# Antibody replacements against a RelE/StbE family toxin

This site poses a problem of mixed chemistry: a binder must cover exposed aromatic side chains on a sheet while accommodating the acidic and basic residues around them. The target is a bacterial type II toxin-antitoxin mRNA interferase of the RelE/StbE family, and the binder is an antibody Fv. All structures and binding outcomes here are computed predictions, with no affinity measurements behind them.

Target sequence: MVLFLTKTFQKNFQKLPKNIQTKVENSLRKIHLNPYTGKKLLGELEGEFSFRLGKYRIIYFIYREKNIWIETVRHRKDVYKKK

Starting design: VH: EVKLEESGGGLVQPGGSMKLSCAASGFTYILRFIDWVRQSPEKGLEWVAEIGAEDYNGAIHYAESVKGRFTVSRDDSKSSVYLQMNSLRAEDTGIYYCSGNDFKYWGQGTLVTVSA VL: QVVLTQSPGIMSASPGEKVTITCSASSSVSGMYWFQQKPGTSPKLWIYSTSKLASGVPARFRGSGSGTSYSLTISRMEAEDAATYYCQQISSEEVTFGGGTKLEIK

Computed backbone of the complex, before any changes:
């Protein structure tokens, strides 16, 4: 599978402390190797996943079983907020 | 509730042009990627094109049968996707659907007839 | 380009009969999708990822297969199952459909 970063993720990522950025990068490598390692989310847009990184969550989805789209990285308390 | 609605179909002569619209309401997250699919009695269902939102690099793909003649576009402020069809041929005749969220949601379709 | 060939093109089944519709791919695919369509309506996603039933699809439906050979099975035909069924494969560059199987009730 090919892993892509949305523009939204890139903006969220740049705001993170540098040590957290490094941990996120390592987490993306894990997601790339096994995209089903995250927790599958329920709701209107079924097929989204959440990967836990301490207080943070990386939200992504698998598009057409071929592409992994990393949508955002947010603090756990903010995951249910849009933007 | 999620809705997709196609419009802009009609009668056109071969070599002519036509622009279809697909308007979304409800959860516009189905507009992350939108596909155009057409249907005729002779060919059944035929995928036409795909367009991704700007946040998804605006990815665009076309079926080989329409490359160079059809152009997809989108206006996210209007929750709409468009299909510009040029150099139309008789084999382009059919019902055109827009579909979202990996073919989970479908509009009702709009009829395009290409006839001399 | 992957060509999907459905078989049969048309079939009839009595209530309670087992129905099997096949879809053969010209080259290996990672999964198969199935759509149900009734006259005058839009297609409906019926089975996704080869074997997963879409929301509201009766449990009598089953999808199976791998590689180049896929099938949709109805364990016991009901009158409401009369429709045209299309198989579909999806890739990042193209989507292709089978020619359809028209299933009629006897």
């Amino acid at each position: 599978m090919v892993l892509f970063l949305t523009k939204t993720f890139q903006k969220n990522f740049q705001k993170l402390p540098k040590n957290i950025q490094t941990k996120v990068e390592n987490s993306l490598r894990k997601i790339h190797l096994n995209p089903y390692t995250g927790k599958k989310l329920l709701g209107e847009l079924e097929g989204e996943f959440s990967f836990r990184l301490g207080k943070y969550r990386i939200i992504y989805f698998i598009y057409r079983e071929k592409n992994i789209w990393i949508e955002t990285v947010r603090h756990r308390k903010d995951v249910y907020k849009k933007k | 509730e999620v809705k997709l609605e196609e419009s802009g179909g009609g009668l056109v002569q071969p070599g002519g042009s036509m622009k279809l619209s697909c308007a979304a309401s409800g959860f516009t997250y189905i507009l992350r990627f939108i596909d155009w699919v057409r249907q005729s009695p002779e060919k059944g269902l035929e995928w036409v094109a795909e367009i991704g939102a700007e946040d998804y690099n605006g990815a665009i793909h076309y079926a080989e049968s329409v490359k160079g003649r059809f152009t997809v576009s989108r206006d996210d402020s209007k929750s709409s996707v468009y299909l510009q069809m040029n150099s139309l041929r008789a084999e382009d005749t059919g019902i055109y659907y827009c579909s979202g969220n990996d073919f989970k949601y479908w509009g009702q379709g709009t009829l395009v007839t290409v006839s001399a | 380009q992957v060509v999907l060939t459905q078989s049969p093109g048309i079939m009839s089944a009595s209530p309670g009969e087992k129905v099997t519709i096949t879809c053969s791919a010209s080259s290996s695919v990672s999964g198969m999708y199935w759509f149900q369509q009734k006259p005058g309506t839009s297609p409906k996603l019926w089975i996704y990822s080869t074997s997963k039933l879409a929301s509201g699809v009766p449990a009598r439906f089953r999808g199976s297969g791998s590689g180049t050979s896929y099938s949709l099975t109805i364990s016991r035909m009901e009158a409401e199952d009369a429709a045209t069924y299309y198989c579909q494969q999806i890739s990042s560059e193209e989507v292709t459909f089978g020619g359809g199987t028209k299933l009629e009730i006897k």

H: and L: mark the binder's heavy and light chains, and unprefixed residues belong to the target. Numbering runs sequentially along each chain. Each variant is built on the running best, initially the starting design.

## 1. H:Phe33, H:Glu54 and L:Ser30

For this binder, tyrosine in place of both H:Phe33 and H:Glu54, with valine in place of L:Ser30, is predicted to hinder binding severely. Originally, H:Phe33 in CDR-H1 lies against Phe61, Tyr63 and Trp69, H:Glu54 pairs with Lys7, and L:Ser30 has no stable contact. The variant cannot be placed reliably, so the cause remains unresolved.

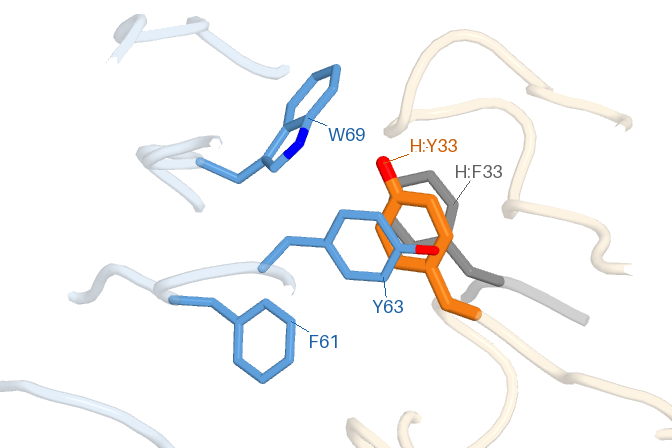
Tyrosine in place of H:Phe33, with Phe61, Tyr63 and Trp69; close-ups show old side chains gray, new ones orange and target residues blue. These views use one predicted model apiece and draw its polar contacts as dashes; a bond that most other predictions lack is treated as absent in the text.

## 2. H:Tyr29

The predicted outcome for phenylalanine in place of H:Tyr29 is a wash. This CDR-H1 position loses its contact with Leu45, which suggests that the contact contributes little at this stage.

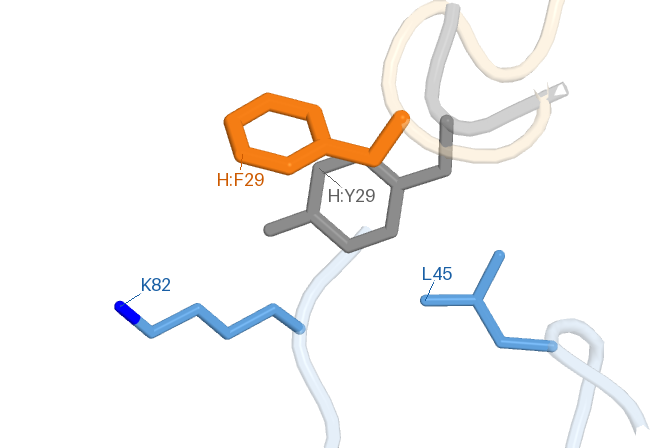
Phenylalanine in place of H:Tyr29, with Leu45 and Lys82.

## 3. H:Glu50, H:Glu54 and L:Ile90

Where isoleucine stands in place of H:Glu50, leucine in place of H:Glu54 and methionine in place of L:Ile90, predicted affinity is preserved. CDR-H2 gives up salt bridges to Arg64 and Lys7 and a hydrogen bond to Tyr63, while the methionine keeps isoleucine's contact with Arg64. These charge pairs may barely repay the cost of shedding water.

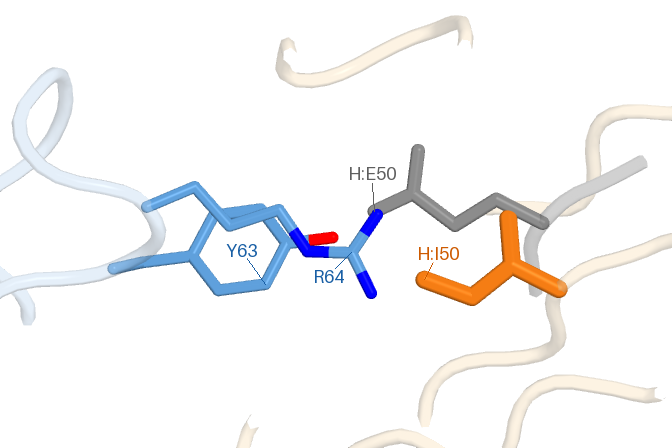
Isoleucine in place of H:Glu50, with Tyr63 and Arg64.

## 4. H:Asn101

With tyrosine in place of H:Asn101, the variant is predicted to bind the target better. The CDR-H3 asparagine only grazes Glu44 and Leu45, whereas tyrosine hydrogen-bonds to Glu48 and the Glu46 backbone. Its longer reach probably lets it engage this acidic loop without adding negative charge. This variant becomes the running best.

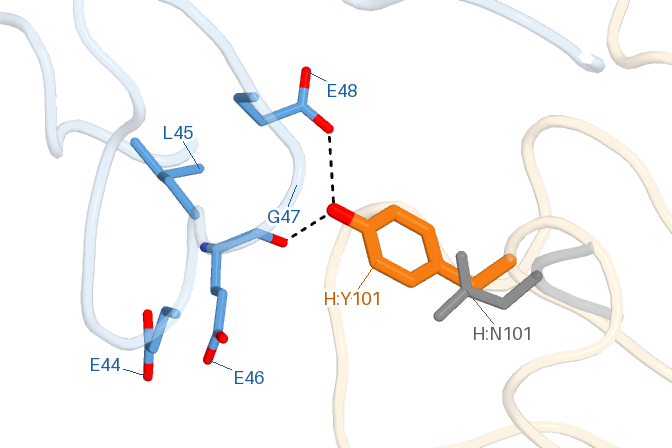
Tyrosine in place of H:Asn101, with the loop from Glu44 to Glu48.

## 5. H:Asp102, L:Lys52 and L:Val95

With phenylalanine in place of both H:Asp102 and L:Lys52, and isoleucine in place of L:Val95, the modelled variant seems to bind more strongly than the running best. H:Phe102 trades a salt bridge with Arg64 for packing against Gly47 and Phe61. L:Phe52 removes a positive charge near Lys40, and L:Ile95 rests on Arg64, which valine scarcely reached. Better nonpolar coverage and less repulsion could both contribute. All three are carried forward.

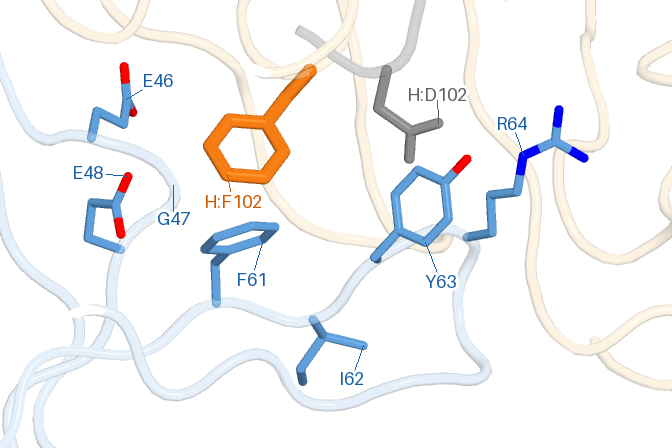
Phenylalanine in place of H:Asp102, with nearby residues including Gly47, Phe61 and Arg64.

## 6. H:Tyr56, L:Tyr48 and L:Phe52

Glutamate in place of H:Tyr56, arginine in place of L:Tyr48 and tryptophan in place of L:Phe52 give a predicted poorer binder than the running best. H:Tyr56 covers Thr6, Phe61 and Trp69 and hydrogen-bonds to Glu71, but glutamate retains only Trp69. The framework arginine exchanges a hydrogen bond to Lys40 for a salt bridge with Glu46, and the tryptophan packs more extensively, apparently without compensating.

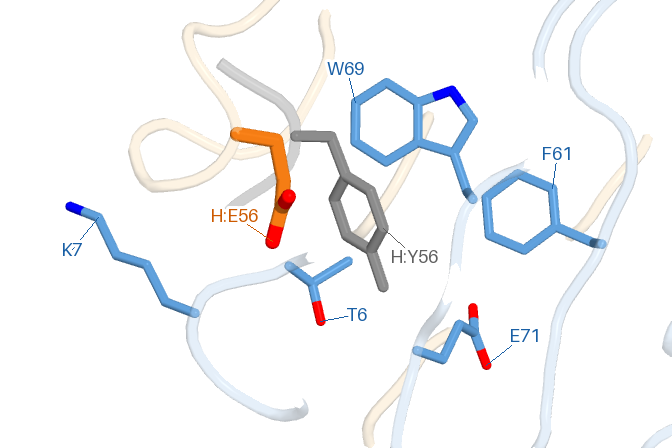
Glutamate in place of H:Tyr56, with Thr6, Lys7, Phe61, Trp69 and Glu71.

## 7. H:Asp55, H:Tyr101 and L:Ser49

Glutamine in place of H:Asp55, asparagine in place of H:Tyr101 and arginine in place of L:Ser49 together hinder predicted binding severely. The aspartate's hydrogen bonds to Lys7 and Thr8 disappear, as do the tyrosine's to the acidic loop. The arginine reaches Tyr36 but forfeits serine's bond to Glu65 and approaches the like-charged Lys40. Any of these could matter.

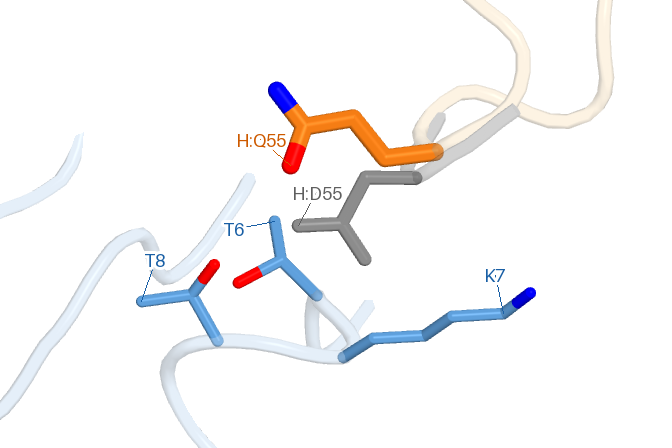
Glutamine in place of H:Asp55, with Thr6, Lys7 and Thr8.

## 8. H:Asn57, L:Ile90 and L:Ser91

For glycine in place of H:Asn57, arginine in place of L:Ile90 and glutamate in place of L:Ser91, the computed binding outcome is a gain. The first two largely withdraw from Trp69 and from Arg64 and Glu65, respectively. In CDR-L3, L:Glu91 lies against Glu65 and Lys66, where serine made a backbone hydrogen bond to Lys66. L:Tyr33 also engages Glu65, but the contacts do not clearly explain the gain. All three replacements enter the running best.

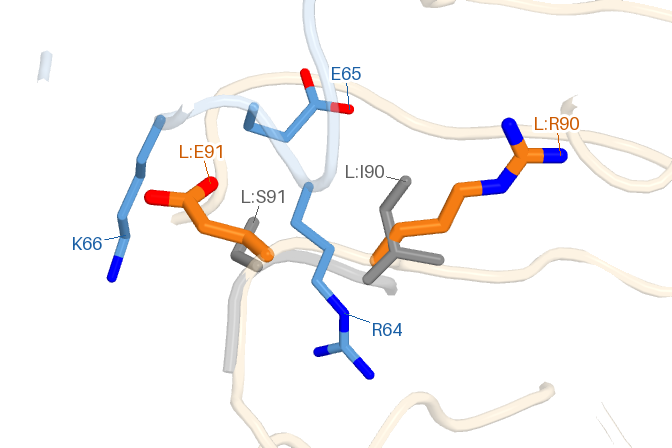
Glutamate in place of L:Ser91 and arginine in place of L:Ile90, with Arg64, Glu65 and Lys66.

## 9. H:Ile34, H:Gly52 and L:Gly31

With methionine in place of H:Ile34, alanine in place of H:Gly52 and tyrosine in place of L:Gly31, modelled affinity is preserved. Neither heavy-chain position holds a target contact before or after. The CDR-L1 tyrosine hydrogen-bonds to Tyr36 and leans on Glu65, which glycine only brushes, without evident benefit.

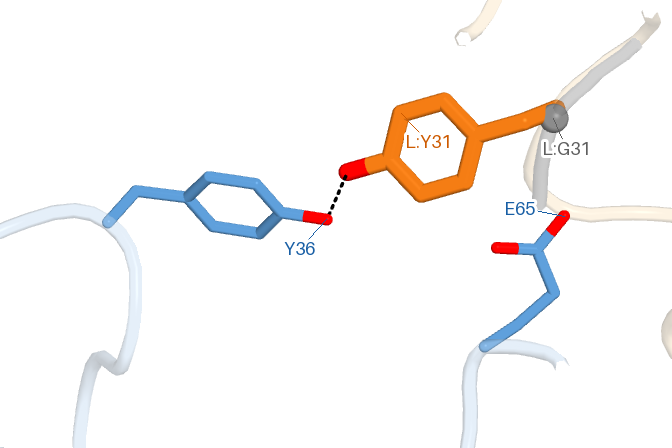
Tyrosine in place of L:Gly31, with Tyr36 and Glu65.

## 10. H:Ile30, H:Ile34 and L:Gly31

The variant with glutamate in place of H:Ile30, methionine in place of H:Ile34 and tyrosine in place of L:Gly31 is predicted to bind far worse. The latter two are tolerated in variant 9, so suspicion falls on the glutamate. It only grazes Lys83, where isoleucine had no stable contact, but H:Tyr29 loses Glu71 and H:Tyr101 loses its bond to Glu48, suggesting an indirect disturbance.

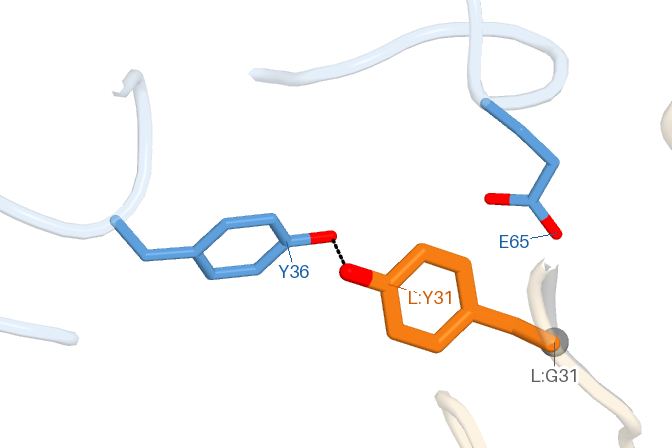
Tyrosine in place of L:Gly31, with Tyr36 and Glu65.

## 11. H:Tyr29, H:Gly52 and H:Gly58

With phenylalanine in place of H:Tyr29, alanine in place of H:Gly52 and tyrosine in place of H:Gly58, the model appears to bind less strongly than the running best. H:Phe29 leaves Leu45 and Glu71 for Lys83. The glycine positions stay out of contact, although larger residues might reshape CDR-H2, where H:Tyr56 loses its packing against Glu71.

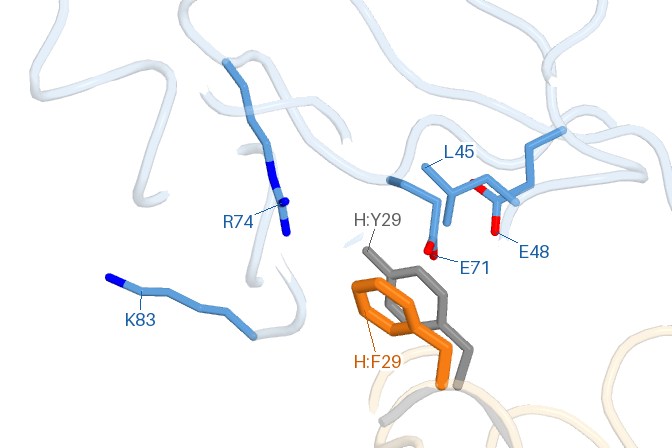
Phenylalanine in place of H:Tyr29, with residues including Leu45, Glu71 and Lys83.

## 12. H:Tyr29, H:Gly58 and L:Gly31

Phenylalanine in place of H:Tyr29, with tyrosine in place of both H:Gly58 and L:Gly31, yields what is predicted to be a much poorer binder. H:Phe29 keeps Leu45 but loses Glu71, L:Tyr31 again reaches Tyr36, and H:Tyr58 makes no stable contact. Both heavy-chain replacements are shared with variant 11, but their effects cannot be separated.

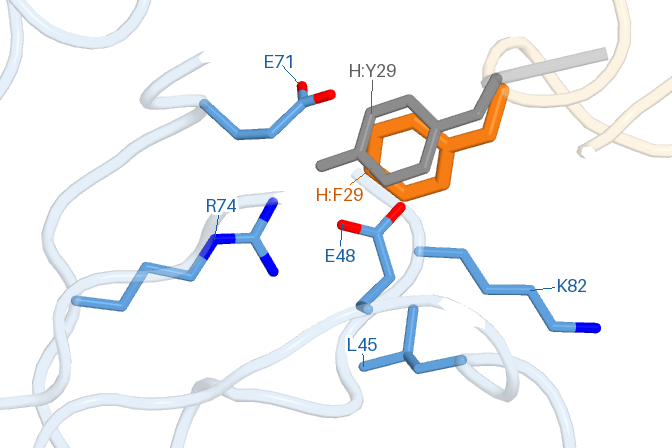
Phenylalanine in place of H:Tyr29, with residues including Leu45, Glu48 and Glu71.

## 13. H:Tyr29, H:Phe33 and H:Asp55

Histidine in place of H:Tyr29, glycine in place of H:Phe33 and serine in place of H:Asp55 are together expected to hinder binding greatly. The CDR-H1 contacts with Leu45, Glu71, Phe61 and Tyr63 at these positions vanish, and serine does not reproduce the hydrogen bonds to Lys7 and Thr8. The smaller residues probably leave too much of the site uncovered.

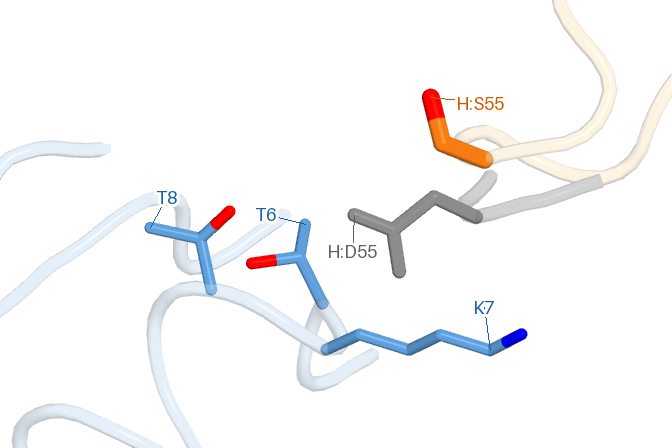
Serine in place of H:Asp55, with Thr6, Lys7 and Thr8.

## 14. L:Gly31

The predicted outcome for tyrosine in place of L:Gly31 alone is no appreciable change. It again adds a hydrogen bond to Tyr36 and closer contact with Glu65. Its neutrality suggests that the losses in variants 10 and 12 involve the accompanying replacements.

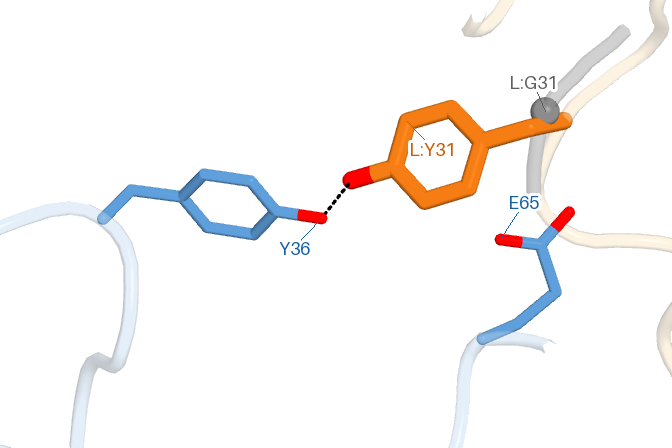
Tyrosine in place of L:Gly31, with Tyr36 and Glu65.

## 15. H:Gly26, L:Ser55 and L:Ser92

Where aspartate is used in place of both H:Gly26 and L:Ser55, and tryptophan in place of L:Ser92, computed affinity falls sharply. The heavy-chain position stays out of contact, and the light-chain positions keep their backbone hydrogen bonds to Glu46 and Arg64. However, L:Asp55 puts a negative charge beside Glu46, a plausible source of repulsion.

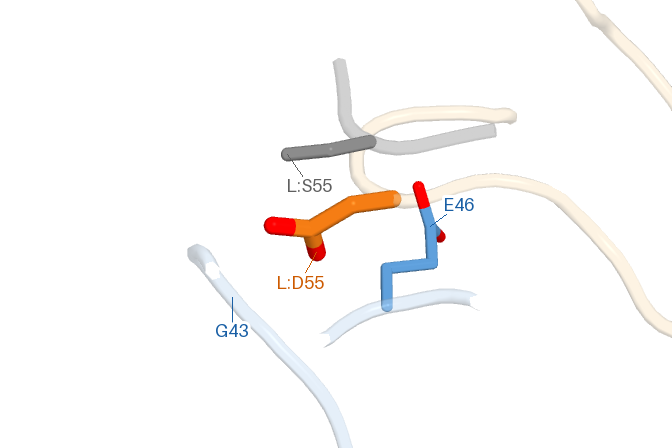
Aspartate in place of L:Ser55, with Gly43 and Glu46.

## 16. H:Gly26, H:Phe27 and H:Tyr101

The variant with leucine in place of H:Gly26, isoleucine in place of H:Phe27 and glutamate in place of H:Tyr101 binds worse in the model. The first two positions had little or no contact to lose. H:Glu101 abandons all of tyrosine's interactions with Leu45, Glu46 and Glu48, consistent with a carboxylate being unsuited to this acidic loop.

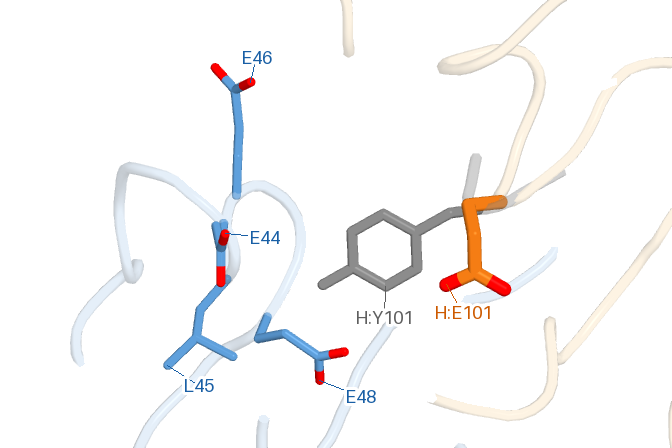
Glutamate in place of H:Tyr101, with Glu44, Leu45, Glu46 and Glu48.

## 17. H:Tyr29, H:Phe33 and L:Tyr48

With lysine in place of H:Tyr29, serine in place of H:Phe33 and leucine in place of L:Tyr48, predicted binding is far weaker than for the running best. Lysine exchanges tyrosine's packing for salt bridges with Glu48 and Glu71. Serine loses Phe61 and scarcely reaches Tyr63, and leucine draws back from Glu46. The new charge pairs apparently cannot replace the lost aromatic coverage.

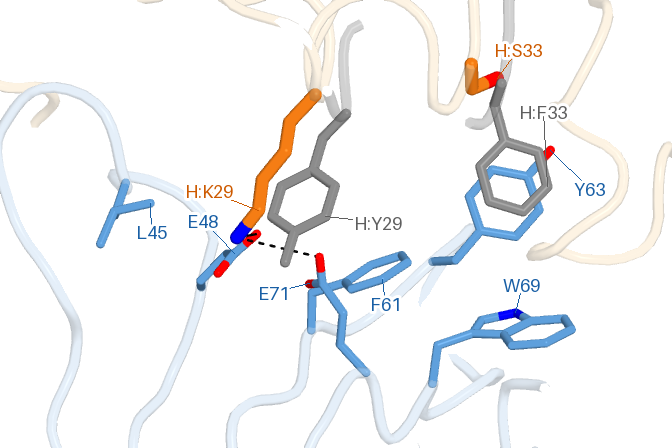
Lysine in place of H:Tyr29 and serine in place of H:Phe33, with residues including Glu48, Phe61, Tyr63 and Glu71.

## What the predictions favor

Variant 8 is the overall best and is predicted to bind far better than the starting design, with a confidently modelled interface. It combines the replacements from variants 4, 5 and 8.

Final design: VH: EVKLEESGGGLVQPGGSMKLSCAASGFTYILRFIDWVRQSPEKGLEWVAEIGAEDYGGAIHYAESVKGRFTVSRDDSKSSVYLQMNSLRAEDTGIYYCSGYFFKYWGQGTLVTVSA VL: QVVLTQSPGIMSASPGEKVTITCSASSSVSGMYWFQQKPGTSPKLWIYSTSFLASGVPARFRGSGSGTSYSLTISRMEAEDAATYYCQQRESEEITFGGGTKLEIK

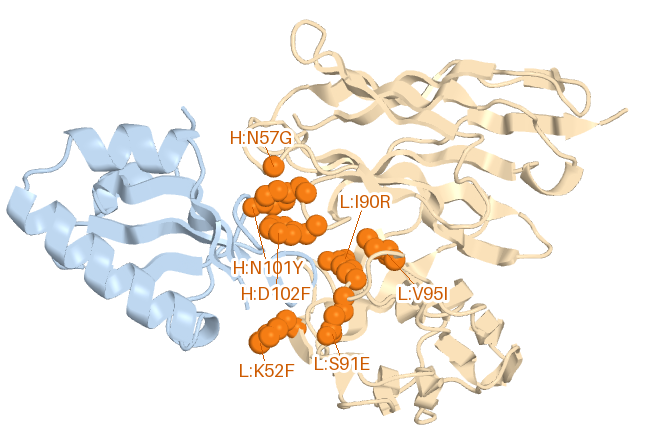
The final complex, with the target pale blue, the binder pale orange and side chains that differ from the start as orange spheres.

The predictions favor aromatic coverage around Phe61, supplied by H:Phe33, H:Tyr56 and H:Phe102, together with well-placed hydrogen bonds. H:Tyr101, an uncharged donor with the reach to engage the Leu45 to Glu48 loop, is the only replacement with an individually demonstrated predicted gain. At the edges, the favored design has the short, polar H:Asp55 at Lys7 and Thr8, H:Arg32 paired with Glu48 and Glu71, uncharged L:Phe52 beside Lys40, and CDR-L3 along Arg64 to Lys66.

Although the evidence comes from grouped replacements, the predictions argue against shrinking H:Phe33, replacing H:Asp55 or H:Tyr56, enlarging H:Gly58, and introducing acidic residues at H:Ile30 or beside the acidic loop. Extra contacts alone, such as those of L:Tyr31, do not ensure stronger predicted binding.